Nanobody mutations against an Entamoeba histolytica FERM domain protein

The target is a FERM domain-containing protein from Entamoeba histolytica, possibly just one domain of it. The binder is a nanobody of 124 residues.

Target sequence: MTKVVTMRIRFPKTYPVIYKTLRVDGELTVKASIEFIAEALHMPPEDGIGLYLPSAKKWLDNGTTLATYQEDIGEEVCLIHF

Starting nanobody: QVQLQESGGGLVQAGDSLRLSCAASGRTSSINAVGWFRQAPGKEREFVAGINLRSGSTHYADFVKGRFTISRDNVKNTVYLQMNSLKPEDTAVYYCAADRLSVYVDEPIFADYWGQGTQVTVSS

Folding the sequences together gives this model.
Amino acid sequence: MTKVVTMRIRFPKTYPVIYKTLRVDGELTVKASIEFIAEALHMPPEDGIGLYLPSAKKWLDNGTTLATYQEDIGEEVCLIHF
Amino acid sequence: QVQLQESGGGLVQAGDSLRLSCAASGRTSSINAVGWFRQAPGKEREFVAGINLRSGSTHYADFVKGRFTISRDNVKNTVYLQMNSLKPEDTAVYYCAADRLSVYVDEPIFADYWGQGTQVTVSS
């Protein structure tokens, strides 16, 4: 755990959390981070879910590390279905 | 639904050691990280030390300078703060805090759960 980034997330309505600011492991990929969050909140795995950045109107790439988006994810991101 | 309870505080002399405990109860398997904070009278709450319960990684405020050690016993659902070489400046209420998602609880905003605090008083 060598790089930690801050991420502000809005969750889907089906999740037990609405919004949260997190310290996340920046060396995890977007996909791995989504999987960790679901597992930690006891949510089932879902197809077609991703991290979306509304301010830039873009999806974060599942295979890219969170640290790569460090400048971007200081803004609110949404965990939503495609 | 996690409850945290600190213990181990007290009155000691400068140079002494104390070990604080943070016992967790309830849905403790959901906790990812624990942090210790302290608040002296008239001051803001400040970070002391943190631990990630999954990896065991630790993180310390600069003022600690090797005097304090955070550790865990996952079987007992307890996190410890070993405080050595105590100074009068360490006098404060010490709080443990926890979160389910964040990898470190190094600012209050990252914590969903807080203990009630335990007083540490260090006399000269």
């Amino acid at each position: 755990m060598t790089k930690v980034v801050t991420m502000r997330i809005r969750f889907p309505k089906t999740y037990p959390v609405i919004y949260k600011t997190l310290r996340v492991d920046g060396e995890l990929t977007v996909k791995a981070s989504i999987e960790f969050i679901a597992e930690a909140l006891h949510m089932p795995p879902e197809d077609g879910i991703g991290l979306y950045l509304p301010s830039a109107k873009k999806w974060l790439d599942n295979g890219t590390t969170l640290a790569t988006y460090q400048e971007d994810i200081g803004e609110e991101v949404c965990l939503i279905h495609f | 639904q996690v409850q945290l309870q600190e213990s181990g505080g007290g009155l000691v002399q400068a140079g002494d050691s104390l070990r604080l405990s943070c016992a967790a109860s309830g849905r403790t398997s959901s906790i990812n990280a624990v942090g210790w904070f302290r608040q002296a009278p008239g001051k803001e709450r400040e970070f002391v030390a943190g631990i990630n319960l999954r990896s065991g990684s630790t993180h310390y405020a600069d003022f600690v300078k090797g005097r304090f050690t955070i550790s865990r016993d996952n079987v007992k659902n307890t996190v410890y703060l070993q405080m050595n070489s105590l100074k009068p400046e360490d006098t404060a209420v010490y709080y443990c805090a926890a979160d389910r998602l964040s990898v470190y609880v190094d600012e209050p905003i990252f914590a969903d759960y807080w203990g009630q605090g335990t007083q540490v008083t260090v006399s000269s």

The site on the target includes strand residues V4 and K20 through D25, helix residues F36, I37, A40 and L41, and loop residues M1, F11, V17 and H42. Numbering runs sequentially along each chain, without an antibody scheme. All structures and binding effects here are computed, not measured, and may be mistaken.

Each variant carries one nanobody mutation and is compared with the incumbent, the best design so far. Residues belong to the nanobody unless labelled as the target's.

1. Q: What does S102G, in CDR3, do to the starting design? A: Predicted affinity falls sharply. S102 lies against target R23 and hydrogen-bonds to its backbone, whereas the glycine variant has no reliable pose. Removing the hydroxyl and loosening the loop may both contribute.

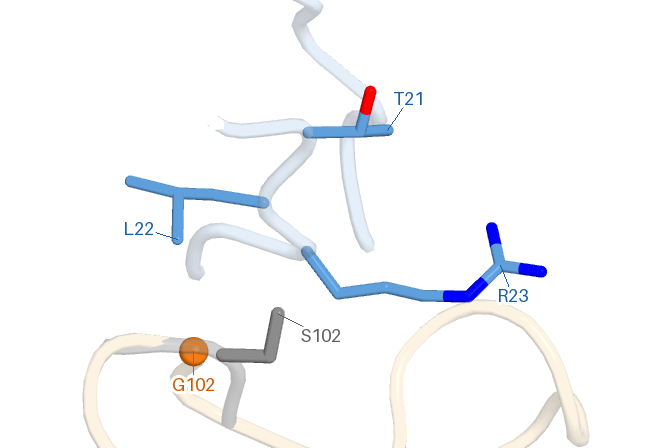
S102G beside target T21, L22 and R23, with the old side chain gray, the new one orange and target residues blue. Here and below, any dashes link polar atoms that lie close in one sampled model; the discussion ignores those that don't recur across predictions.

2. Q: How does R27N, in CDR1, compare? A: It ranks about level, and the incumbent stays. R27 hydrogen-bonds to target H42, while the shorter asparagine makes no lasting contact. That bond appears to be worth little.

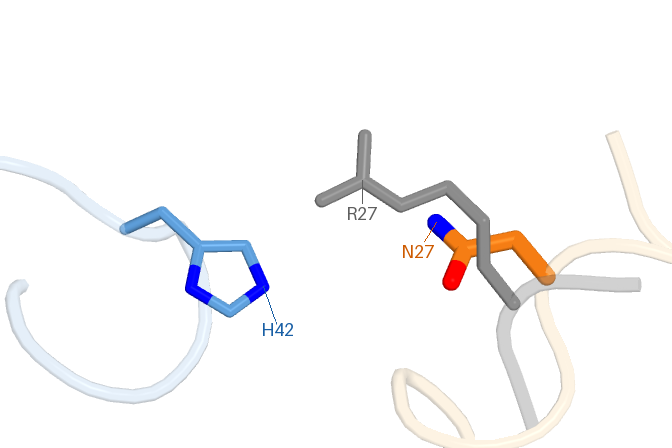
R27N with target H42.

3. Q: What happens with S102Y, in CDR3? A: The variant ranks far lower. Serine's hydrogen bond to the backbone of target R23 gives way to a complex that cannot be modelled with confidence. A position this close to the target strand probably lacks room for a ring.

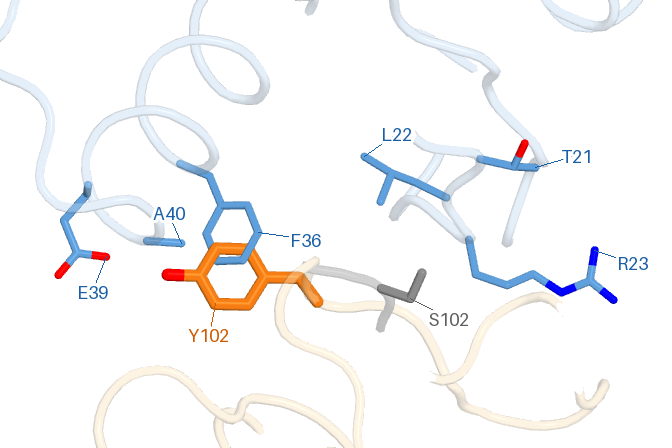
S102Y laid onto the earlier design's pose, with target T21, L22, R23, F36, E39 and A40.

4. Q: What follows from E107D, in CDR3? A: Predicted affinity falls. E107 forms a salt bridge with target R23, but D107 holds no steady contact. Aspartate has the same charge on a chain one carbon shorter, so reach seems to matter.

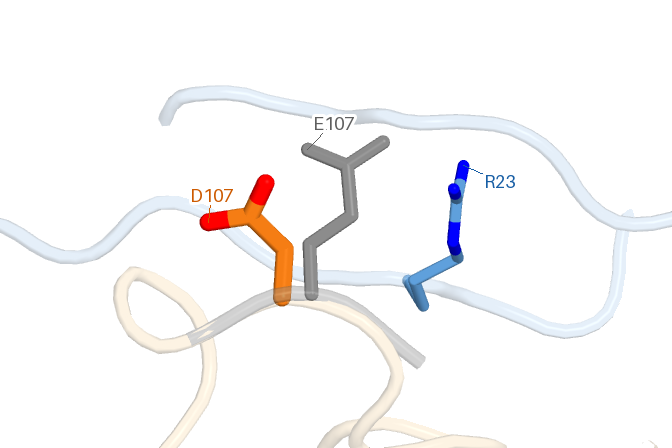
E107D with target R23.

5. Q: Where does S30L, in CDR1, rank? A: Lower than the incumbent. Serine only grazes target H42, and leucine rests against it. The contacts do not explain the loss, but they show that added contact need not improve a design.

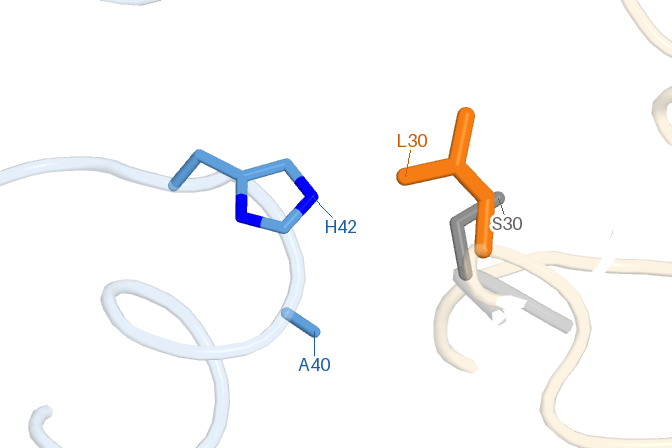
S30L near target A40 and H42.

6. Q: What is the effect of L101E, in CDR3? A: Predicted affinity falls steeply. L101 nestles against target L22, L41 and K20, and with glutamate no dependable pose emerges. Although the lysine offers an opposite charge, placing a carboxylate among leucines is likely to be costly.

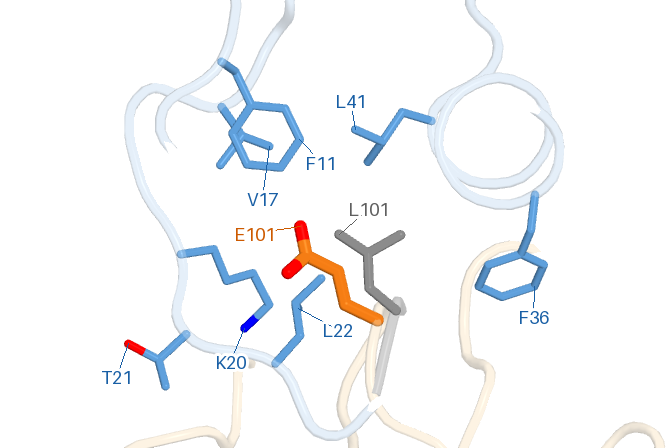
L101E laid onto the earlier design's pose, with target F11, V17, K20, T21, L22, F36 and L41.

7. Q: How does Y104G, in CDR3, fare? A: It ranks much lower. Y104 leans on target V4, while the glycine variant cannot be placed confidently. Glycine removes nonpolar surface and frees the backbone, either of which could unsettle the loop.

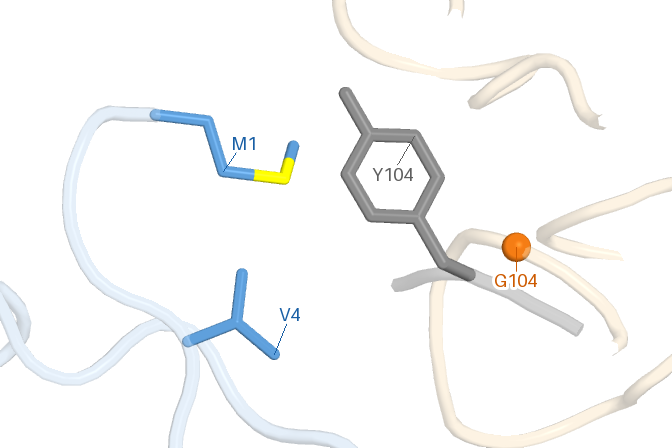
Y104G laid onto the earlier design's pose, with target M1 and V4.

8. Q: What does S102Q, in CDR3, bring? A: A fall in predicted affinity. Like serine, glutamine hydrogen-bonds to the backbone of target R23. It also bonds to the backbone of target T21 and touches target L22, and D106 settles against target R23. However, F110 loses its packing with target T6 and L22. With glycine and tyrosine also ranking lower, the position seems to need a small polar side chain.

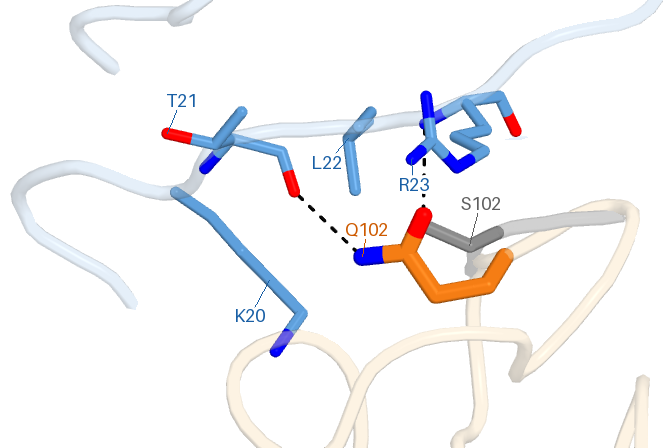
S102Q with target K20, T21, L22 and R23.

9. Q: How does V103L, in CDR3, compare? A: The variant ranks lower. Both residues make a backbone-to-backbone hydrogen bond with target R23 and contact target V4, R23 and D25. Only valine also reaches target V24. Losing that nonpolar contact may be the cost, even though D106 gains packing against target R23.

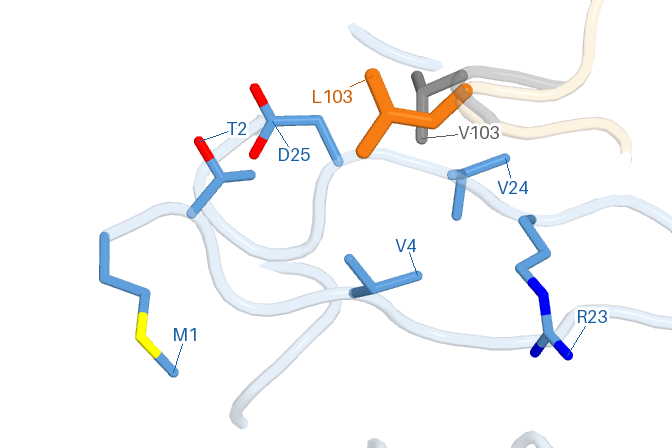
V103L with target M1, T2, V4, R23, V24 and D25.

10. Q: What happens with Y104F, in CDR3? A: Predicted affinity rises, and this variant becomes the incumbent. Tyrosine rests on target V4, whereas phenylalanine merely brushes target R23, so the contacts do not account for the gain. The hydroxyl appears dispensable, and a purely nonpolar side chain may suit the position better.

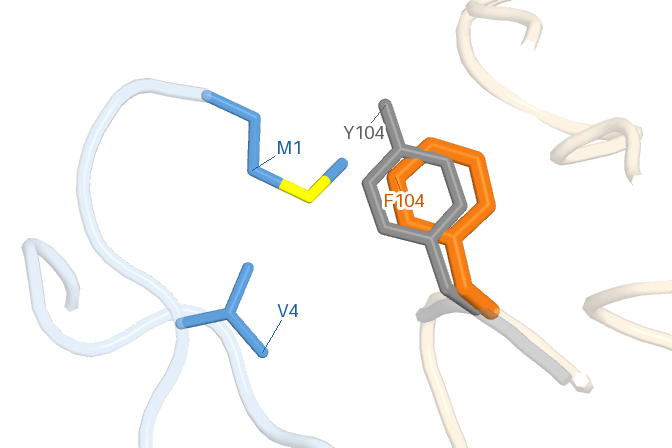
Y104F near target M1 and V4.

11. Q: What does F104I do at the same position? A: It ranks higher, so I104 is carried forward. In place of phenylalanine's glancing touch on target R23, isoleucine sits against target V4. Tyrosine also reached that valine, so contact alone is not the explanation. A compact, branched hydrophobe may fit better than a ring while supporting the loop as glycine cannot.

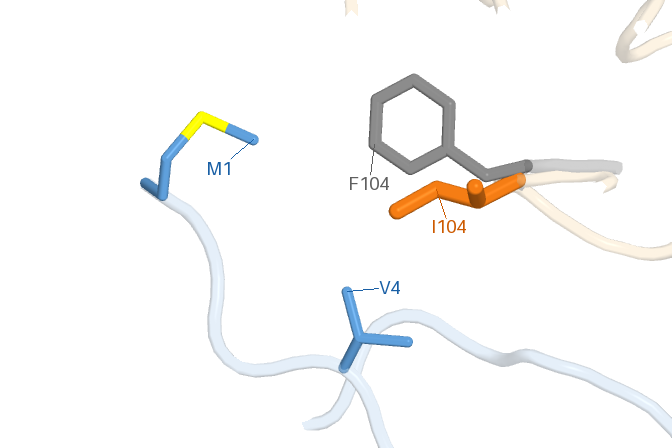
F104I near target M1 and V4.

12. Q: Where does R100I, in CDR3, rank? A: About even with the incumbent, which is retained. In that design R100 lies along target L41. Isoleucine only skims target F36 and A40, while L101 picks up contact with target K20. Neither the arginine's charge nor its packing seems essential.

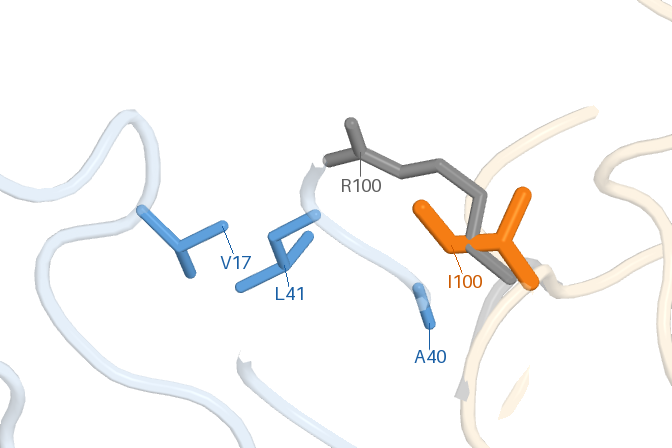
R100I near target V17, A40 and L41.

13. Q: What follows from R54E, in CDR2? A: There is a large fall in predicted affinity. R54 lies against target F36, an aromatic partner well suited to arginine's flat, positive group. Glutamate keeps no stable contact, and a new touch between V103 and target M1 does not compensate. Repulsion may contribute, since target E39 forms a salt bridge with R54 in the starting design.

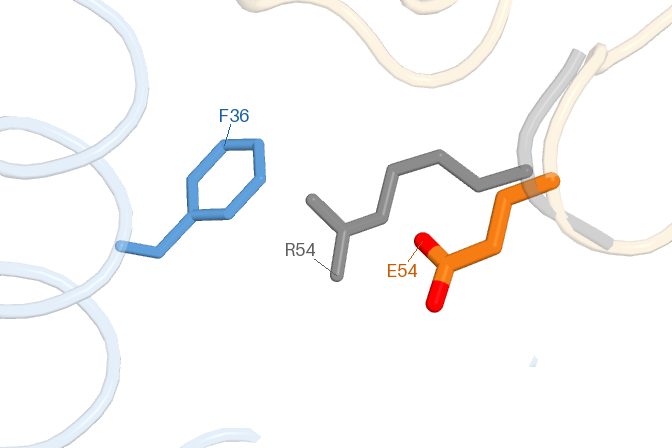
R54E with target F36.

14. Q: How does E107R, in CDR3, fare? A: It ranks lower. The salt bridge to target R23 is replaced by a positive charge close to that positive residue. L101 gains contact with target K20, but lost attraction and added repulsion probably outweigh it.

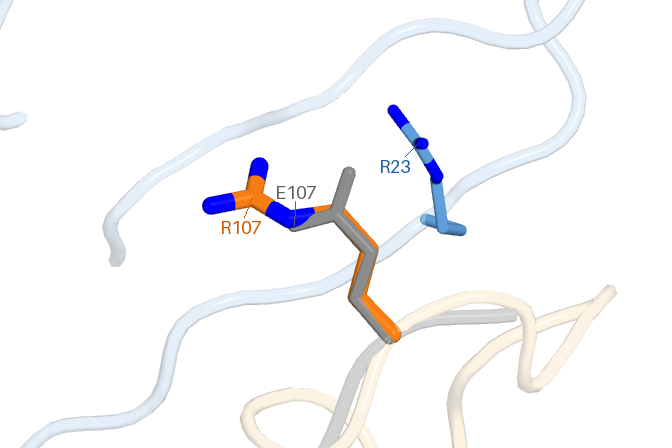
E107R with target R23.

15. Q: What is the effect of V103Y, in CDR3? A: Predicted affinity is essentially unchanged, and valine stays. Tyrosine preserves the backbone hydrogen bond to target R23 and the contacts with target V4 and V24, trading packing on target R23 for target T2 and D25. Elsewhere, L101 gains target I37 and F110 loses target T6. Bulk is therefore tolerated, and keeping target V24 may be what separates tyrosine from leucine.

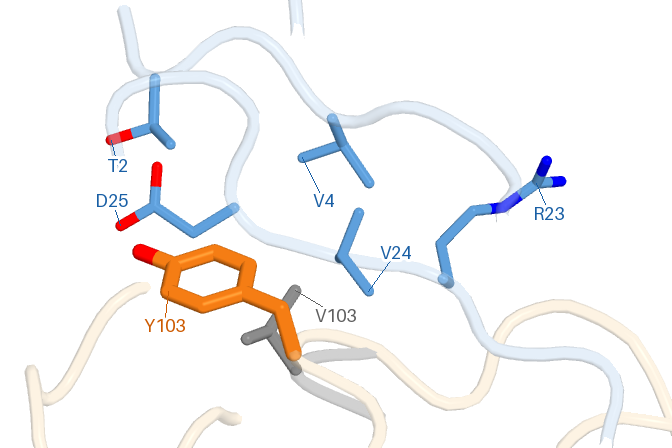
V103Y with target T2, V4, R23, V24 and D25.

16. Q: What does I109A, in CDR3, bring? A: No clear change in rank, so it is not adopted. I109 rests on target T21, and alanine has no persistent contact. This packing seems to add little.

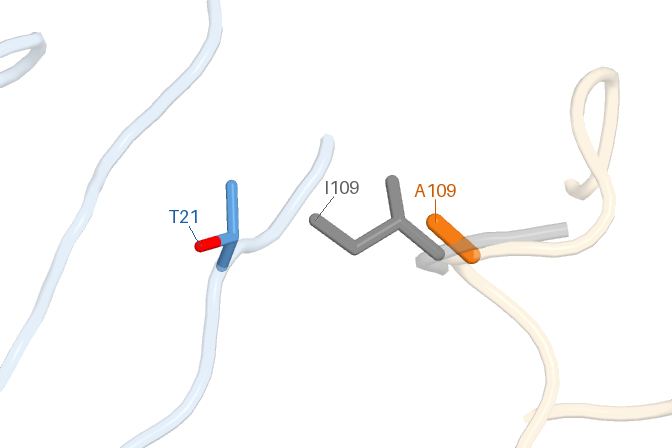
I109A with target T21.

17. Q: How does E107Y, in CDR3, compare? A: Predicted affinity falls. Tyrosine scarcely meets target R23, with which glutamate forms a salt bridge. The loss comes despite new packing of R27 against target H42 and of L101 against target K20 and I37. Aspartate, arginine and tyrosine all lose the bridge and all rank lower, suggesting that both charge and length count.

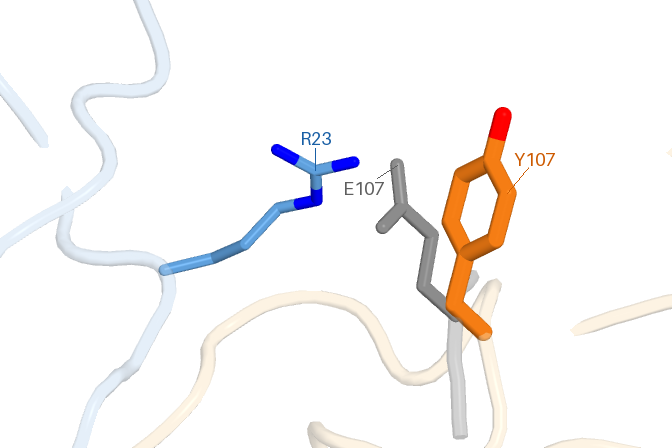
E107Y with target R23.

18. Q: What happens with S57Y, in CDR2? A: The variant ranks higher and takes over as incumbent. S57 has no consistent contact with the target, while tyrosine reaches target M1. Its ring probably helps by covering the nonpolar methionine side chain and extending the interface.

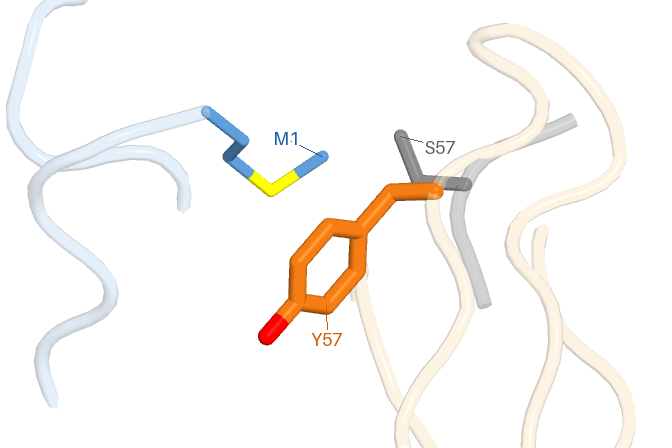
S57Y with target M1.

19. Q: Where does D99Y, in CDR3, rank? A: Far lower, leaving the incumbent in place. D99 makes a salt bridge with target K20, and the tyrosine variant yields no trustworthy pose. The missing charge and the added bulk are both plausible causes, and this variant cannot separate them.

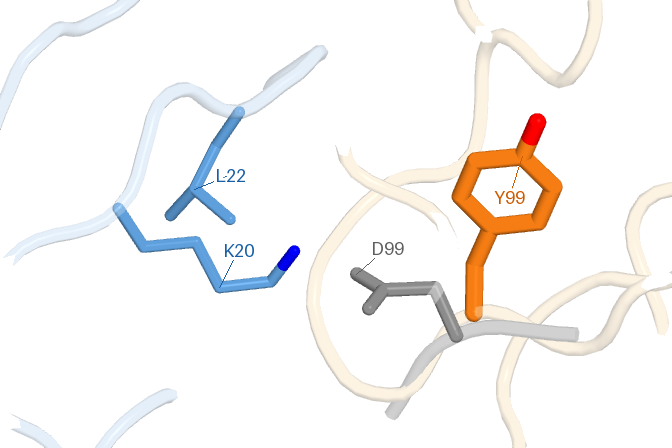
D99Y laid onto the earlier design's pose, with target K20 and L22.

The best design overall is S57Y/Y104I, with position 104 reached by way of phenylalanine. It ranks far higher than the starting nanobody, and its interface is predicted with confidence.

Final nanobody: QVQLQESGGGLVQAGDSLRLSCAASGRTSSINAVGWFRQAPGKEREFVAGINLRSGYTHYADFVKGRFTISRDNVKNTVYLQMNSLKPEDTAVYYCAADRLSVIVDEPIFADYWGQGTQVTVSS

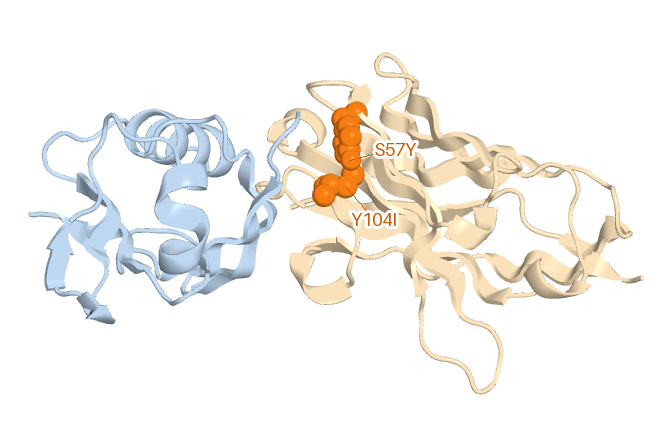
The whole final complex, with the target pale blue, the nanobody pale orange and the side chains of S57Y/Y104I as orange spheres.

Against this target, the predictions favor a CDR3 that lies along the strand from target K20 to V24. Position 101 suits a hydrophobe such as leucine, facing target L22 and L41. Position 102 suits a small serine bonded to the backbone of target R23. Valine or tyrosine serves at 103, keeping its own backbone bond to that arginine and covering target V4 and V24. At 104, isoleucine is the best residue tried, although its partner varies between models and is target R23 in the final one.

The predictions also favor acids opposite the strand's positive charges: D99 for target K20, and the longer glutamate at 107 for target R23. D112 and D106 bridge to those same residues, respectively, and F110 covers target T21 through R23, but none of these is tested by mutation. In CDR2, the preferred residues are arginine at 54, against target F36, and tyrosine at 57, against target M1. Positions 27, 100 and 109 accept the substitutions tried with little effect.

The changes predicted to weaken binding, and so best avoided, are glutamate at 54 or 101, glycine at 102 or 104, larger side chains at 102, leucine at 30 or 103, and replacements that break the salt bridges from 99 or 107.